# A nanobody against a Plasmodium falciparum thioredoxin domain-containing protein

The nanobody covers a patch of strands, loops and the end of a helix on a thioredoxin domain-containing protein from Plasmodium falciparum. This surface mixes aromatic and aliphatic side chains with charged ones and exposed backbone.

Target sequence: MKCYEMINMIHINIYLEQSIYIELKNTGSLNQVFSSTQNSSIVIKFGAVWCKPCNKIKEYFKNQLNYYYVTLVDIDVDIHPKLNDQHNIKALPTFEFYFNLNNEWVLVHTVEGANQNDIEKAFQKYCLEKAK

Starting nanobody: EVQLVESGGGQVETGGSLRLSCQASGSTDDILVLAWFRQRPGKEREFVATILVESGSTTYGSSVKGRFTISRDNAKSTVYLQMNSLKPEDTAVYYCYARGPRLRSWGQGTQVTVSS

All structures and outcomes here are computed predictions, and none is confirmed by experiment. Residues are numbered sequentially along each chain, without an antibody numbering scheme.

At the start, the binder's Leu32 and Val33 in CDR1 share the target's Phe99, while the binder's Val33, Phe37, Tyr97 and Arg99 surround the target's Leu101. CDR2 reaches the target's Val108 and Lys125, and CDR3 extends to its Leu128. Each candidate adds mutations to the running best, initially this starting design.

## D30E+E54D

True or false: with D30E+E54D, the binder no longer binds the target as well as the starting design. False; it is predicted to bind better, and becomes the running best.

In CDR2, the shorter Asp54 keeps the salt bridge to the target's Lys125 and adds a hydrogen bond to its Tyr126, although the binder's Pro101 loses contact with target Phe99. Position 30 in CDR1 has no steady contact before or after. Asp54 is thus the likelier contributor, but the two mutations are not tested separately.

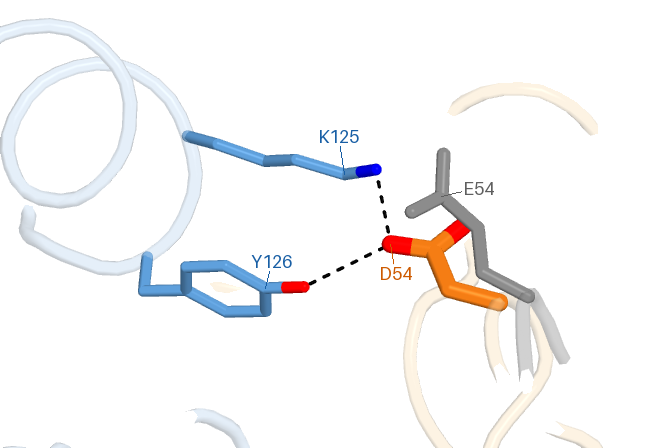
E54D is shown beside the target's Lys125 and Tyr126, with the old side chain gray, the new one orange and target residues blue. Dashes in these pictures mark polar contacts in a single prediction; the text follows the consensus of the predictions, so the two can differ.

## D54N+Y97F+R104K

Does the binder bind the target better with D54N+Y97F+R104K? No, predicted binding is far worse.

The complex cannot be modelled confidently, so only the old contacts offer clues. Asn54 lacks the charge that pairs with target Lys125, and Phe97 drops the hydroxyl from a CDR3 ring resting on target Leu101. Lys104 replaces an arginine that now only grazes target Ser40.

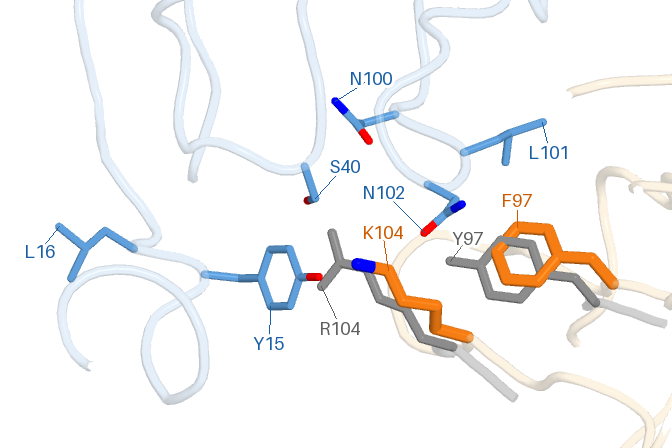
R104K and Y97F are shown with target residues including Tyr15, Ser40 and Leu101.

## V33I+L52K

Does V33I+L52K make this nanobody a weaker binder? Yes, it is predicted to be much weaker.

Ile33 keeps the target's Phe99 and Leu101 and also reaches its Val108. In CDR2, Lys52 still lies against Val108 and adds a hydrogen bond to the target's Leu107 backbone, but Asp54 loses its bond to target Tyr126. That loss, or a charge placed against a hydrophobic side chain, may outweigh the new contacts.

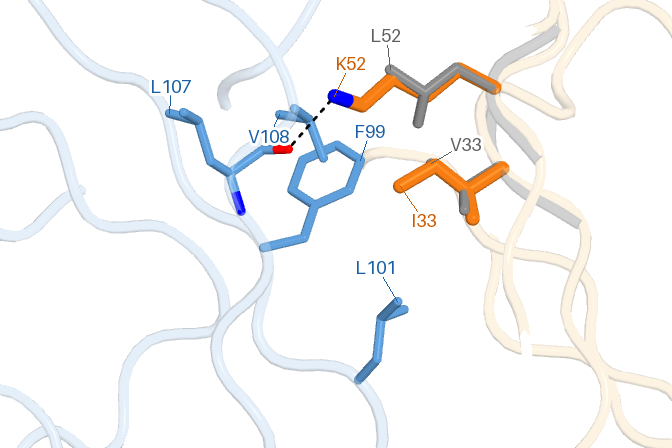
V33I and L52K appear with the target's Phe99, Leu101, Leu107 and Val108, with the old binder laid onto the new pose.

## D54Q+R102T

Does D54Q+R102T strengthen the binder's hold on the target? No, modelled binding gets far weaker.

Gln54 offers target Lys125 a hydrogen bond in place of the salt bridge and no longer bonds to Tyr126. In CDR3, the short Thr102 hardly reaches target Leu128, against which the arginine rests. Both losses plausibly matter.

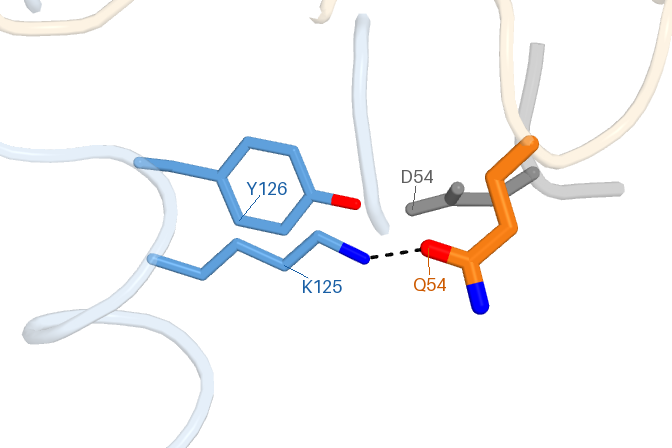
D54Q is shown with the target's Lys125 and Tyr126.

## L32T+V33T+L52F

True or false: with L32T+V33T+L52F, the binder no longer binds as well as the running best. True, it is expected to bind far less well.

No reliable pose emerges. The threonines bring polar groups to where Leu32 and Val33 cover the target's Phe99, Leu101 and Tyr126, which probably spoils hydrophobic packing. Phe52 may also be too bulky beside target Val108.

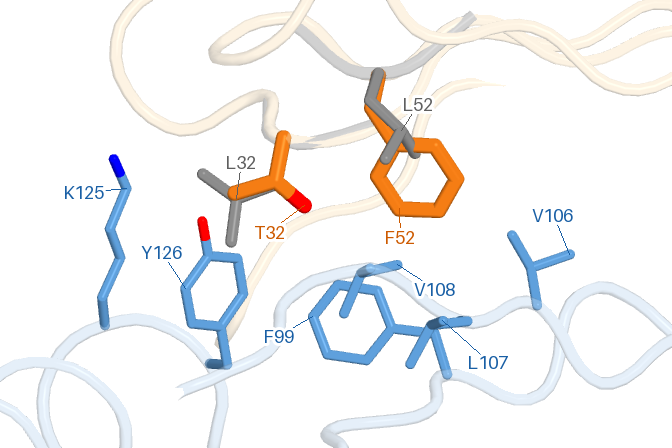
L32T and L52F appear near the target's Phe99, Val108 and Tyr126, with the candidate laid onto the earlier pose.

## L52N+R99N

Does the binder bind better with L52N+R99N? No, it is predicted to bind much worse.

Its placement on the target becomes uncertain. In the running best, Arg99 of CDR3 lies along the target's Phe99 and Leu101 and hydrogen-bonds to the backbone of its Ser40 and Asn100. Asparagine is probably too short to do both jobs, and at position 52 it replaces a hydrophobic partner for target Val108.

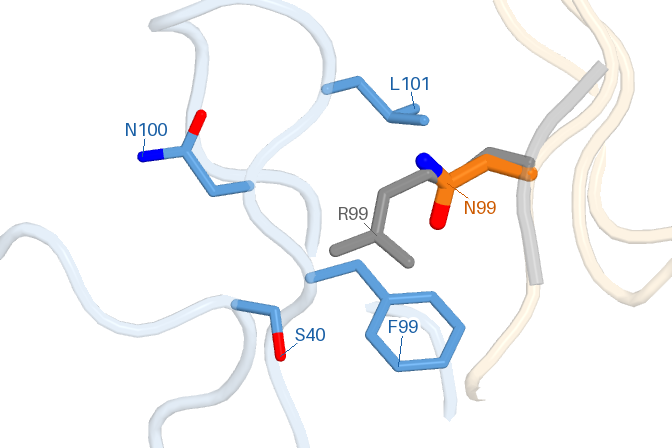
R99N is shown with the target's Ser40, Phe99, Asn100 and Leu101.

## L32F+D54I+P101L

Does L32F+D54I+P101L make for a weaker binder? Yes, a far weaker one in the prediction.

There is no trustworthy structure to inspect, but Ile54 cannot form the salt bridge to target Lys125. Phe32 and the binder's new Leu101 both add bulk at positions touching target Tyr126, which could crowd the helix end.

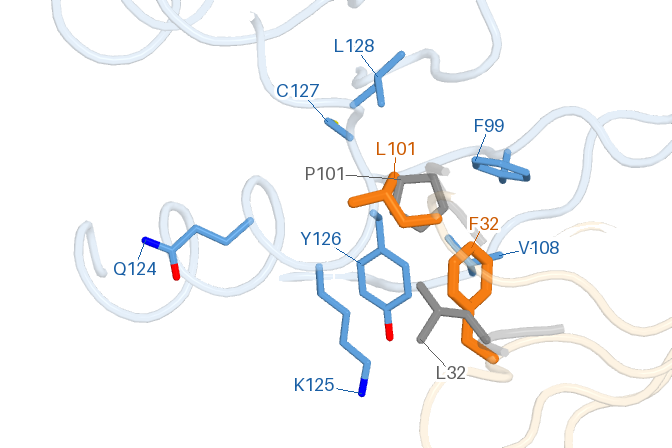
P101L and L32F are shown with target residues including Phe99, Lys125, Tyr126 and Cys127.

## Y97S+R102L

Does Y97S+R102L strengthen how the binder holds on? No, computed binding weakens sharply.

The new contacts cannot be read with confidence. Serine removes the ring that sits against target Leu101, a likely cost. Leucine might suit target Leu128, the partner of Arg102, but its own effect is unknown.

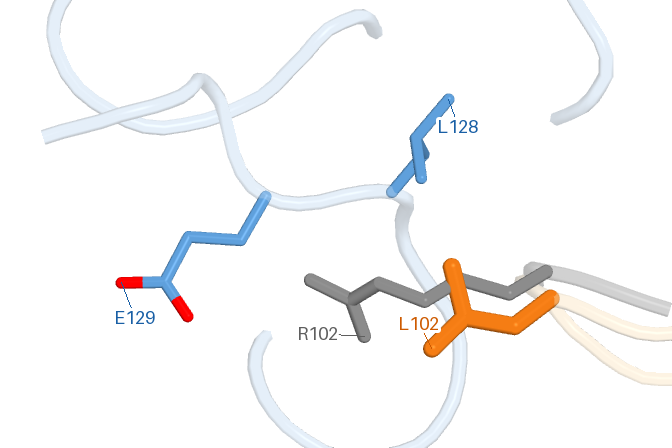
R102L is shown with the target's Leu128 and Glu129.

## D54M+R104M

True or false: with D54M+R104M, the binder falls short of the running best. True, its predicted binding is far poorer.

This candidate also lacks a dependable pose. Methionine cannot reproduce the polar contacts of Asp54 with the target's Lys125 and Tyr126. Since Arg104 only brushes target Ser40, position 54 is the stronger suspect.

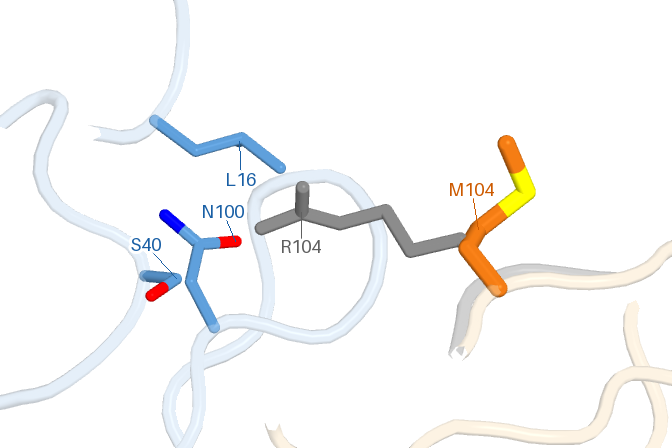
R104M appears with the target's Leu16, Ser40 and Asn100, with the candidate laid onto the earlier pose.

## D54Q+R102Q

Does the binder bind the target better with D54Q+R102Q? No, it is predicted to bind worse, and the running best still carries only D30E+E54D.

Gln54 hydrogen-bonds to the target's Lys125 and Tyr126, and Gln102 stays against its Leu128. The salt bridge is the visible loss, suggesting that the charge matters. The retained contacts may explain why the drop is smaller than with D54Q+R102T.

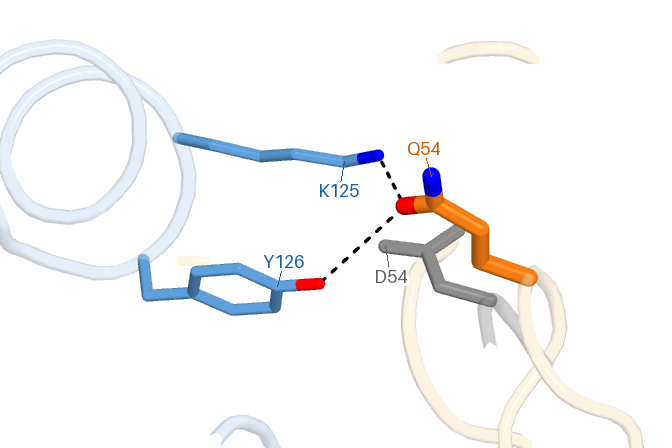
D54Q is shown beside the target's Lys125 and Tyr126.

## L52I+L103F+R104D

Does L52I+L103F+R104D make this a weaker binder? No, it is predicted to be stronger, and all three mutations join the running best.

Ile52 preserves the hydrophobic contact with target Val108. In CDR3, Phe103 brushes target Ile12, whereas the leucine has no steady partner. Asp104 trades a glancing contact with target Ser40 for equally light ones with Ile10, His11 and Ile12. Such faint contacts do not clearly explain the gain.

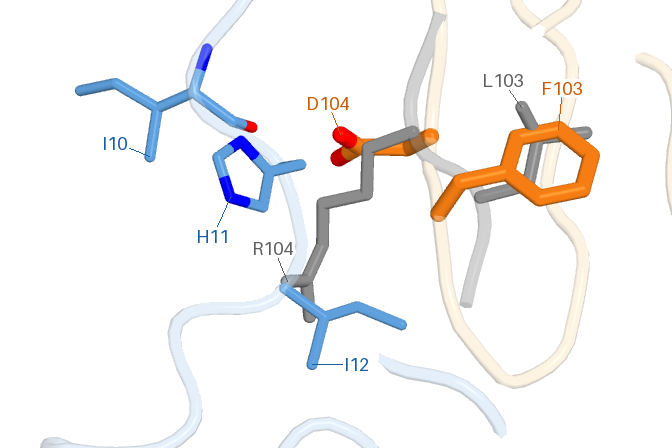
R104D and L103F appear with the target's Ile10, His11 and Ile12, with the old binder laid onto the new pose.

## D54E+Y97N+D104W

Does D54E+Y97N+D104W tighten the binder's hold? No, predicted binding gets much weaker.

How this candidate would sit is unclear. Glu54 keeps the charge and restores the starting residue, so suspicion falls more on the other mutations. Asn97 takes the ring away from target Leu101, and Trp104 puts a large side chain by the target's His11 loop.

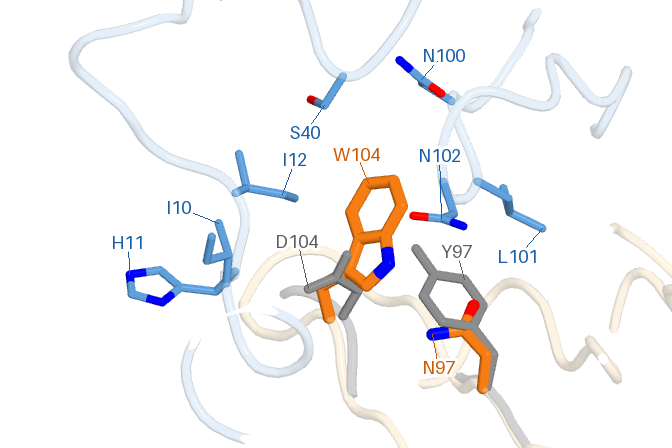
D104W and Y97N appear near the target's His11, Ile12 and Leu101, with the candidate laid onto the earlier pose.

## Y97W+F103I

True or false: with Y97W+F103I, the binder binds less well than the running best. True, and by a wide predicted margin.

No convincing arrangement is found. Tryptophan is aromatic but may not fit the tyrosine's place beside target Leu101, while Ile103 removes a ring that only skims target Ile12.

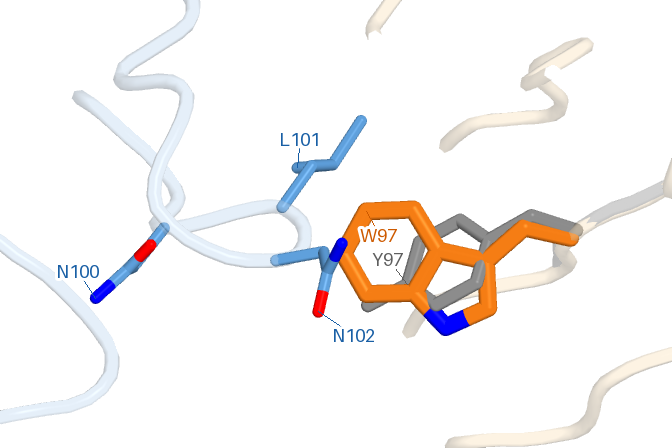
Y97W appears with the target's Asn100, Leu101 and Asn102, with the candidate laid onto the earlier pose.

## I52D+Y97F+G100M

Does the binder bind better with I52D+Y97F+G100M? No, it is expected to bind far worse.

The pose is too uncertain to interpret, and any of the three could be responsible. Asp52 brings a charge to the position facing target Val108, and Phe97 again lacks the hydroxyl. Met100 replaces a glycine near target Ile12 that may let CDR3 bend.

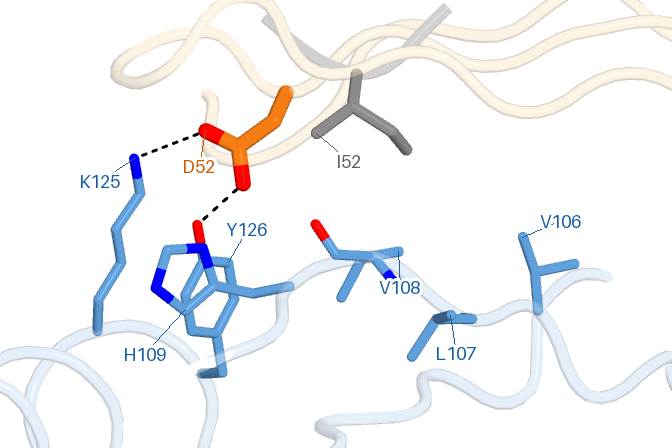
I52D is shown with target residues including Val106, Val108 and Tyr126.

## L34D+P101Q

Does L34D+P101Q make this nanobody a weaker binder? No, a stronger one in the prediction, and both mutations are kept.

In the preceding design, Pro101 of CDR3 only grazes the target around its helix end. Gln101 hydrogen-bonds to the backbone of the target's Gln124 and Cys127 and rests against its Lys125. Helix ends often leave backbone groups free for an amide to pair with, which may explain the gain. Position 34 in CDR1 has no steady contact either way, though an indirect effect remains possible.

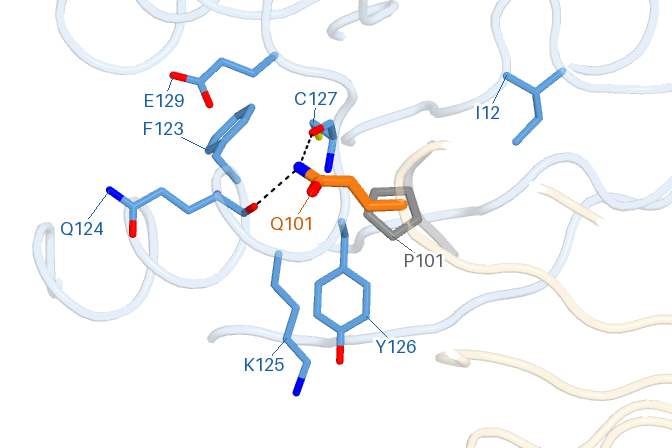
P101Q is shown with target residues including Gln124, Lys125 and Cys127.

## The resulting design

Which design comes out best? It carries D30E+L34D+L52I+E54D+P101Q+L103F+R104D, has a confidently modelled interface, and is predicted to bind far better than the start.

Final nanobody: EVQLVESGGGQVETGGSLRLSCQASGSTDEILVDAWFRQRPGKEREFVATIIVDSGSTTYGSSVKGRFTISRDNAKSTVYLQMNSLKPEDTAVYYCYARGQRFDSWGQGTQVTVSS

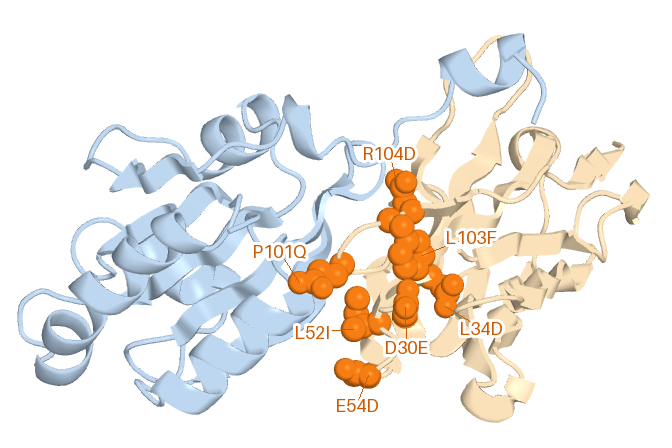
The whole final complex is shown with the target pale blue, the binder pale orange and side chains that differ from the start as orange spheres.

## What the target asks of a binder

What do the predictions favor? Every candidate combines mutations, so preferences at single positions are inferences. The central one is hydrophobic cover for the target's Phe99, Leu101 and Val108, supplied by the binder's Leu32, Val33, Phe37, Tyr97 and a leucine or isoleucine at 52. The long Arg99 adds both packing and hydrogen bonds to target backbone.

Around that core, the predictions favor a short acid at 54 for target Lys125, glutamine at 101 for the backbone at the helix end, and a long side chain at 102 for target Leu128. Phe103 and Asp104 are less certain contributors, though Asp104 hydrogen-bonds to target His11 in the final model.

What do they suggest avoiding? Candidates fare worse whenever they neutralize binder position 54, replace Tyr97, or put a polar, charged or aromatic residue at 52. On thinner evidence, the predictions also favor leaving Leu32, Val33, Arg99, Gly100 and Arg102 as they are.